The target is an MBL fold metallo-hydrolase from Chloroflexota.

Target sequence: MIRKIHWLGNSSFLIDTTPVIYINPWRLANPPLPADLILIGHHKHEHFSPPDIAKLSRPGTRIIATEQVAKELPSAEVLRPFQTISMGRASIKGVPATSDDGGLGFVISVNFYDIYYAGDTSSIPMMEALHPDIMILPVDGAGTMTAHAAADAVKRLRPRWAIPCKWNSASRINATLFQQEASASSEVVLMQPAT

Starting minibinder sequence: NLGGEELLAALRRMTADERTQFFFGFKAAIAADPDTGATPKEQDEFYIALKRLLRAVNEGSDTAEADLRNAIRVSPRMFRKVVAFQRANQ

Predicted structure:
Amino acid sequence: MIRKIHWLGNSSFLIDTTPVIYINPWRLANPPLPADLILIGHHKHEHFSPPDIAKLSRPGTRIIATEQVAKELPSAEVLRPFQTISMGRASIKGVPATSDDGGLGFVISVNFYDIYYAGDTSSIPMMEALHPDIMILPVDGAGTMTAHAAADAVKRLRPRWAIPCKWNSASRINATLFQQEASASSEVVLMQPAT
Amino acid sequence: NLGGEELLAALRRMTADERTQFFFGFKAAIAADPDTGATPKEQDEFYIALKRLLRAVNEGSDTAEADLRNAIRVSPRMFRKVVAFQRANQ
């Protein structure tokens, strides 16, 4: 499962399953696959890029987004916290995200794996049924979780794999601190951007 | 055993899409069943164990027999329900 998850930089991910799932696509040069599902968790340009959505879209592509994004993109289906939509072997559940500007995280269930993509959030919600196999967490600390807060979430939920995002060469210390603190509770995967 | 070998053989004959439909069909049957005898916590723990078994079968993993034994250990009553569901639907 972990080999099918590709970090595209910043908050952007590809899950190369059936269906093919993109999360918050932004600044994609030559994406290798069209999308079956596109998940947009926030209205900021780094998460909501109409040109990148257009590159990925084909007949039958579904765009699942926040209410705020859907106001600007009428073709999008609105997903609210705790709501679930399904496409083939995948289901997508909205999860609250607590950032300054609002937003939505996702639980992506595919191939009997649960992937928690936290999105732009300063904390992880207390949910009775949140038992992810894989966690994708921001570590930038700039209105989202610090590396320490993200590692605490991993200690609580104990996923098999944990993937830090929203770090770059200038902020690699955030990924390293996250790895140091979370490695006792999960296998930390430090990805390189695929695009 | 509790019908575990029969269940595993049936799961291996399914396609990946059929195993997905099996899982969601079972969850729907449990949601409609007043007589499970299992608490919500026990049901959730069983679903975690059942998903491990199903992904082991999807992947052709050599852990499938161990994952089967773990599902039985987690909830023998829920395991009897999933065997009954498999027999009724396949």

All the structures and binding effects described here are computed predictions, not measurements.

## D17W

Would we expect D17W to bind less well than the starting design? Yes, far weaker binding is predicted. D17, on binder helix 2, rests against the target's R89 and forms a salt bridge with it. Tryptophan replaces that negative charge with a bulky neutral ring, which may explain why the mutant has no reliable binding pose. The start remains our working design.

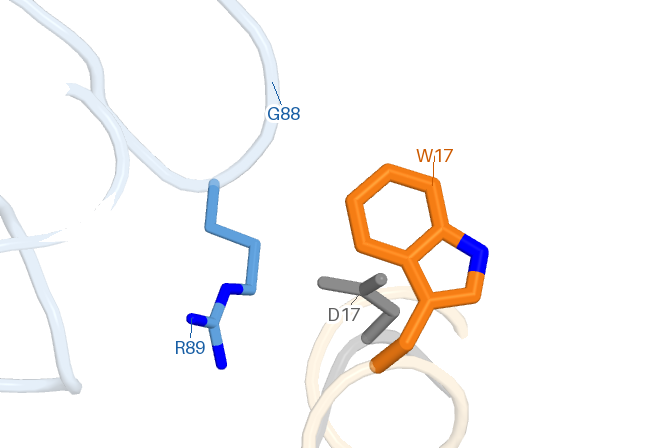
D17W near the target's G88 and R89, with the old side chain gray, the new one orange and target residues blue. Only one of the repeated predictions is pictured each time, with dashes for its possible hydrogen bonds; only those that persist from model to model count as bonds in the text.

## E59M

Does E59M improve recognition of the target? No, predicted recognition worsens. E59, on binder helix 3, hydrogen-bonds to the target's Y113, whereas methionine only grazes it. The tyrosine hydroxyl probably needs a polar partner within reach.

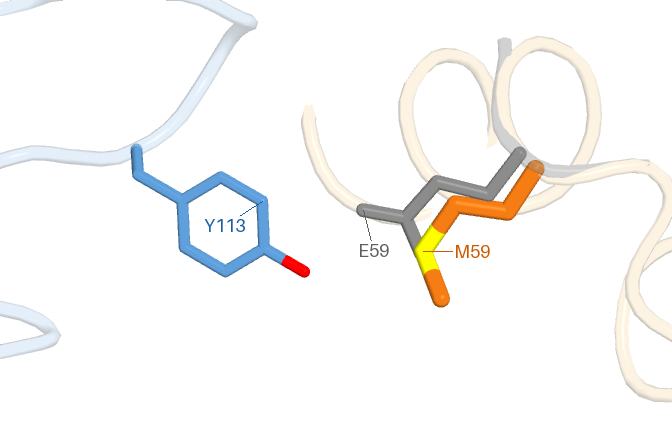
E59M beside the target's Y113.

## R55K

Where does R55K land relative to the working design? Far below it in the predictions. On binder helix 3, R55 lies against the target's F112 and Y113, hydrogen-bonds to the F112 backbone and forms a salt bridge with D133. With lysine, the binder cannot be placed confidently. The charge survives, but a single amine likely cannot reach as many partners as arginine's broad guanidinium group.

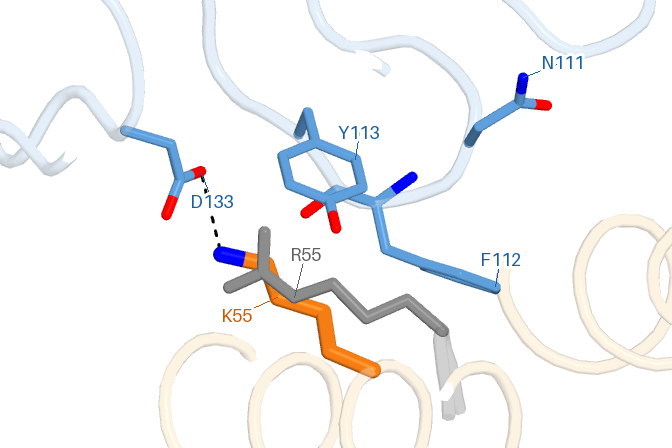
R55K among the target's N111, F112, Y113 and D133.

## K51M and E59M

What should K51M with E59M do to complex formation? It is predicted to be strongly disfavored, and no dependable pose emerges. Binder K51, on helix 3, leans on the target's F112 and forms a salt bridge with D114, a pairing methionine cannot keep. That plausibly adds to the cost already seen for E59M alone.

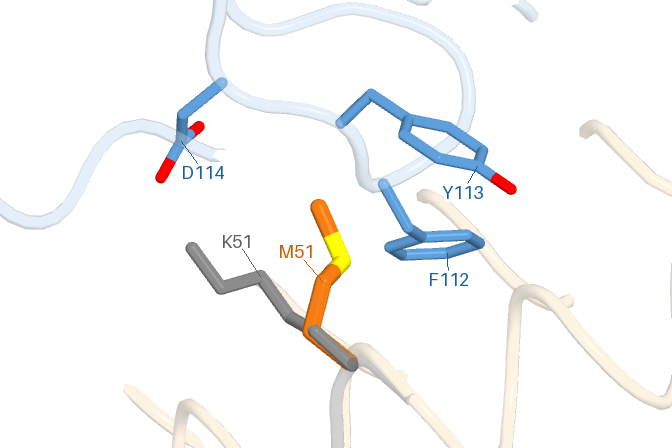
K51M laid onto the earlier design's pose, near the target's F112, Y113 and D114.

## R55M and E59F

Should we anticipate weaker binding from R55M with E59F? Yes, much weaker binding is expected, and the binder's position becomes uncertain. Two charged side chains on helix 3 turn hydrophobic, leaving nothing to make R55's salt bridge to the target's D133 or E59's hydrogen bond to Y113. This patch seems to need polar partners, though we cannot divide the loss between the mutations.

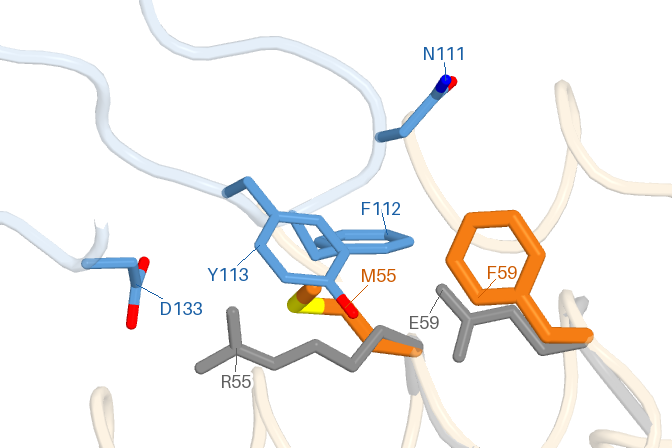
R55M and E59F laid onto the earlier design's pose, near the target's N111, F112, Y113 and D133.

## N58Q

Does N58Q help the binder recognize its target? Yes, predicted recognition improves. Both side chains sit against the target's F112 from binder helix 3, but glutamine also hydrogen-bonds to the target's N111 in the same loop. Its extra methylene seems to bring the amide within reach. N58Q joins the working design.

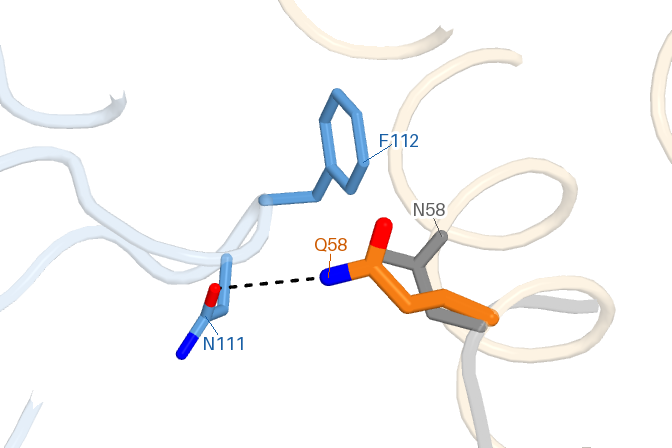
N58Q beside the target's N111 and F112.

## F24T and R55Y

How does F24T with R55Y compare with the updated working design? It is predicted to fall far below, with no trustworthy pose. F24, on binder helix 2, only brushes the target's S91, while R55 engages F112, Y113 and D133. Tyrosine offers a flat surface but no positive charge for D133. That makes R55Y the likelier cause, although neither mutation is tested alone.

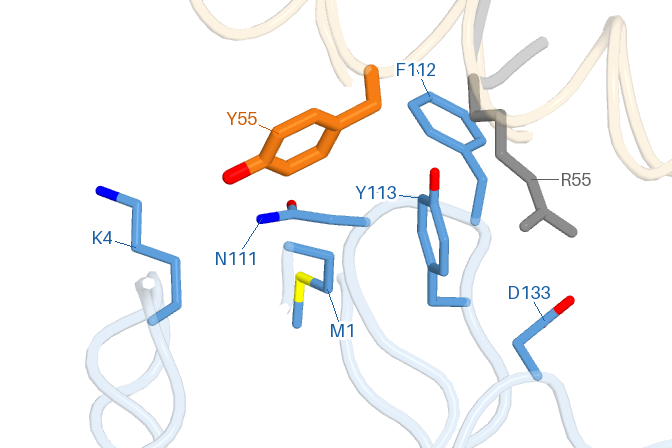
R55Y with nearby target residues, including N111, F112, Y113 and D133.

## T20V

What effect should T20V have on complex formation? It is predicted to make the complex less favorable. On binder helix 2, T20 rests against the target's R89. Valine, similar in shape but lacking the hydroxyl, keeps that contact and adds one with F112. Elsewhere, however, binder Q58 loses its hydrogen bond to target N111. A small shift in how the binder sits may cost more than the new packing gains, so T20 stays.

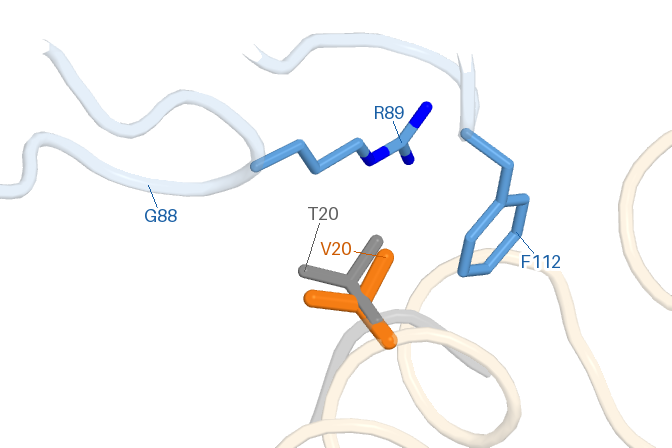
T20V near the target's G88, R89 and F112.

## F24W and L54Y

Would we expect F24W with L54Y to bind less well? Yes, computed binding is far weaker, and the pose is unreliable. L54, on binder helix 3, lies against the target's F112, while binder F24 just reaches S91. Both replacements are larger. Tyrosine might crowd the space around F112, but the tryptophan could also contribute.

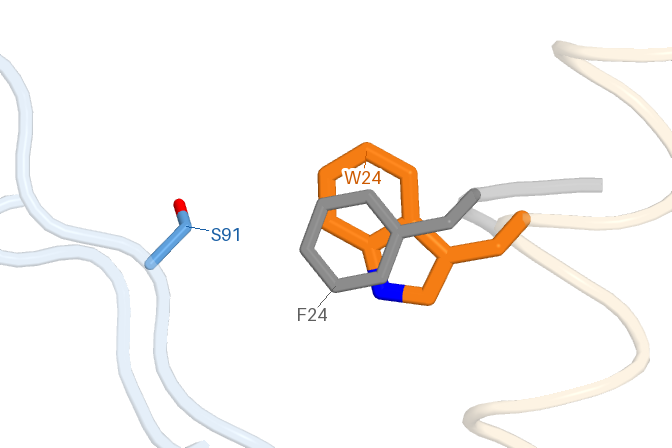
F24W beside the target's S91.

## K51Y and Q58A

Do K51Y and Q58A together improve recognition? No, it is predicted to worsen sharply, with no convincing placement of the binder. Both helix 3 positions normally touch the target's F112 and make a polar link nearby. Tyrosine cannot reproduce K51's salt bridge to D114, and alanine cannot make Q58's hydrogen bond to N111. Either loss could matter.

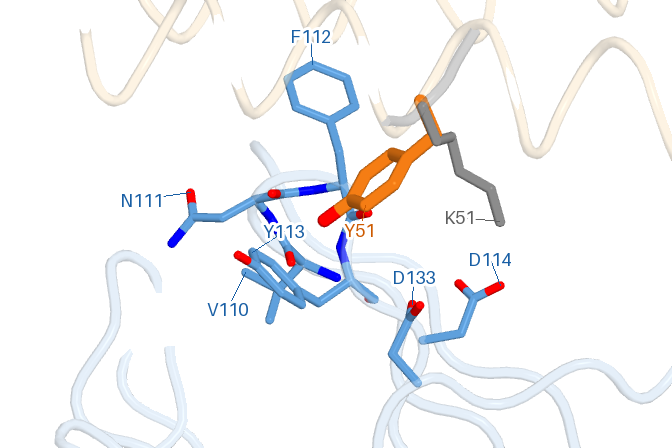
K51Y laid onto the earlier design's pose, among target residues including N111, F112, Y113 and D114.

## I48N and E59D

Where does I48N with E59D land? Far below the working design in predicted binding. On binder helix 3, I48 sits against the target's H131, which the more polar asparagine hardly touches. E59 both contacts and hydrogen-bonds to the target's Y113, while aspartate only skims it. The charge is unchanged, so the shorter reach probably explains the lost bond. Both contacts fade, and their separate costs are unknown.

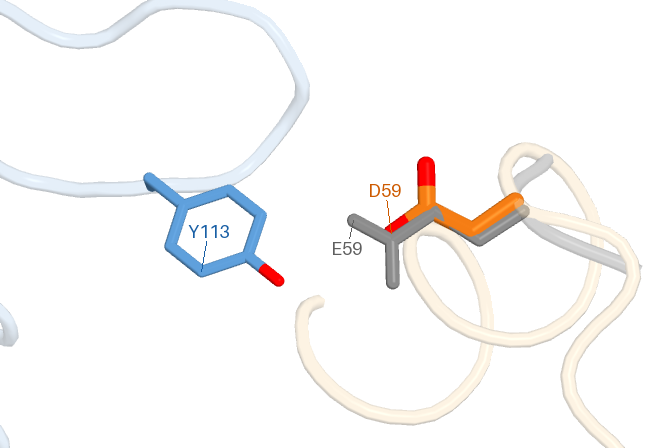
E59D beside the target's Y113.

## T20W and K51V

How should T20W with K51V affect complex formation? The prediction is strongly unfavorable, and no clear binding pose appears. Tryptophan puts a large ring where the binder's small T20 meets target R89. Valine is short and uncharged, so it cannot replace K51's salt bridge to target D114. Crowding, the lost charge pair or both may be responsible.

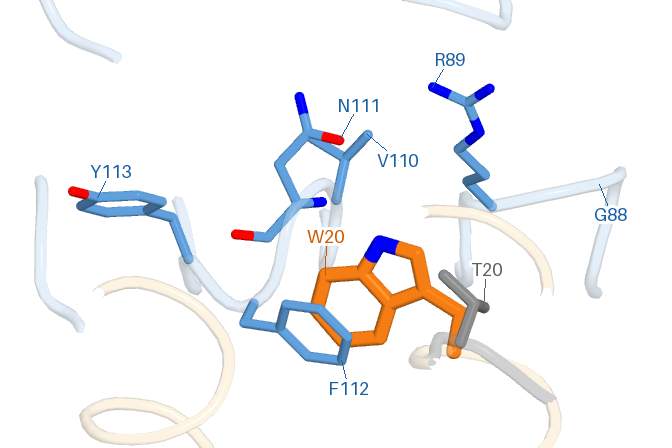
T20W laid onto the earlier design's pose, near target residues including G88, R89, N111 and F112.

## K41R and D44E

Would we anticipate weaker binding from K41R with D44E? No, comparable binding is predicted. On binder helix 3, neither lysine nor arginine at position 41 makes a lasting contact with the target. D44 grazes the target's A129, and glutamate grazes H131 instead. These swaps keep their charges and sit at the margin, which probably explains the lack of effect. Neither is carried forward.

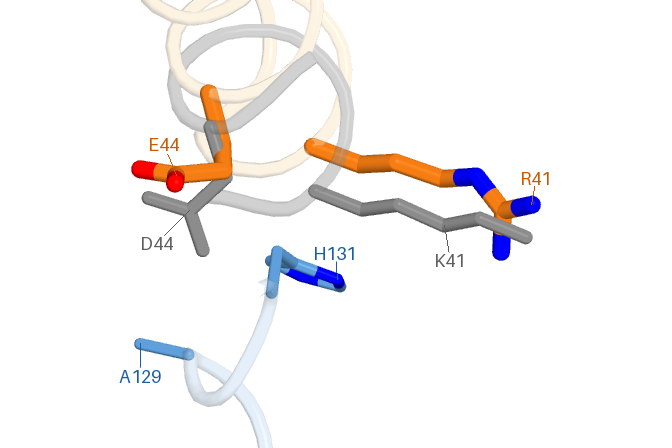
D44E and K41R, with the target's A129 and H131.

## E18Q and F24R

Does E18Q with F24R give better recognition of the target? Yes, predicted recognition improves greatly. Both mutations lie on binder helix 2, where position 18 has no persistent target contact before or after. F24 only brushes the target's S91, but arginine hydrogen-bonds to S91 and to the backbone of G88 and A90.

A long side chain tipped with hydrogen-bond donors suits exposed backbone carbonyls and a serine hydroxyl. The contacts therefore point to F24R, although an indirect contribution from E18Q cannot be excluded. Both mutations join the working design.

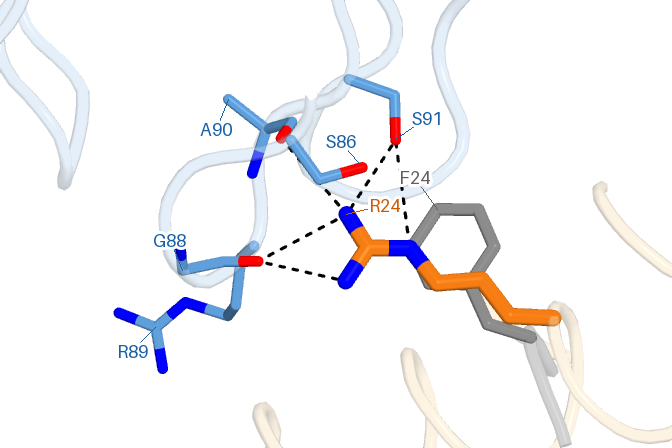
F24R among the target's S86, G88, R89, A90 and S91.

## D17Y and E59V

Where does D17Y with E59V stand against this working design? Far below it in the predictions, and without a dependable pose. Tyrosine removes the charge that pairs binder D17 with target R89, and valine cannot make E59's hydrogen bond to target Y113. The result agrees with the earlier single mutants at these positions, and neither mutation is kept.

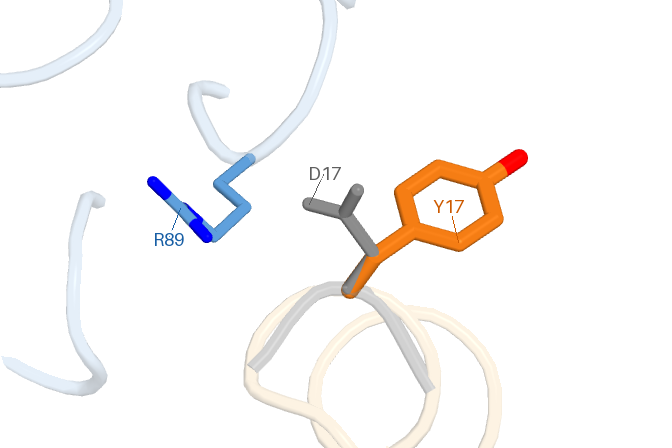
D17Y laid onto the earlier design's pose, beside the target's R89.

## What the target wants

The best design overall carries E18Q, F24R and N58Q, and is predicted to bind far better than the start, with a confidently modelled interface.

Final sequence: NLGGEELLAALRRMTADQRTQFFRGFKAAIAADPDTGATPKEQDEFYIALKRLLRAVQEGSDTAEADLRNAIRVSPRMFRKVVAFQRANQ

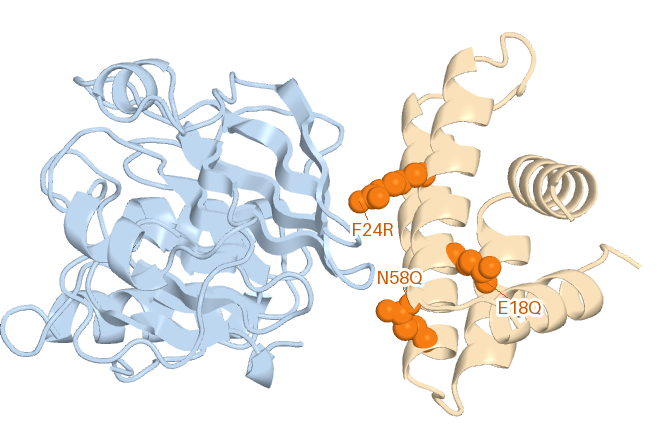
The whole final complex, with the target pale blue, the binder pale orange and the side chains that differ from the start as orange spheres.

The predictions favor a binder that surrounds the target's loop residue F112. Binder R19 and F23 on helix 2 do this together with K51, L54, R55 and Q58 on helix 3. Around that packing, they favor polar side chains of suitable charge and length: lysine at 51 for the target's D114, arginine at 55 for D133 and the F112 backbone, glutamine at 58 for N111, and glutamate at 59 for Y113. The binder's hydrophobic I48 adds contact with target H131.

At the target's R89 loop, the favored arrangement is an acidic binder D17 for the salt bridge, small A16 and T20 alongside, and R24 reaching the target's S91 and the backbone of G88 and A90.

The predictions argue against trading the charged contacts for hydrophobic or aromatic side chains, and possibly against extra bulk at binder positions 20 and 54. Even conservative swaps deserve care at the heart of the interface: R55K and T20V lower predicted binding, while the single added methylene of N58Q raises it.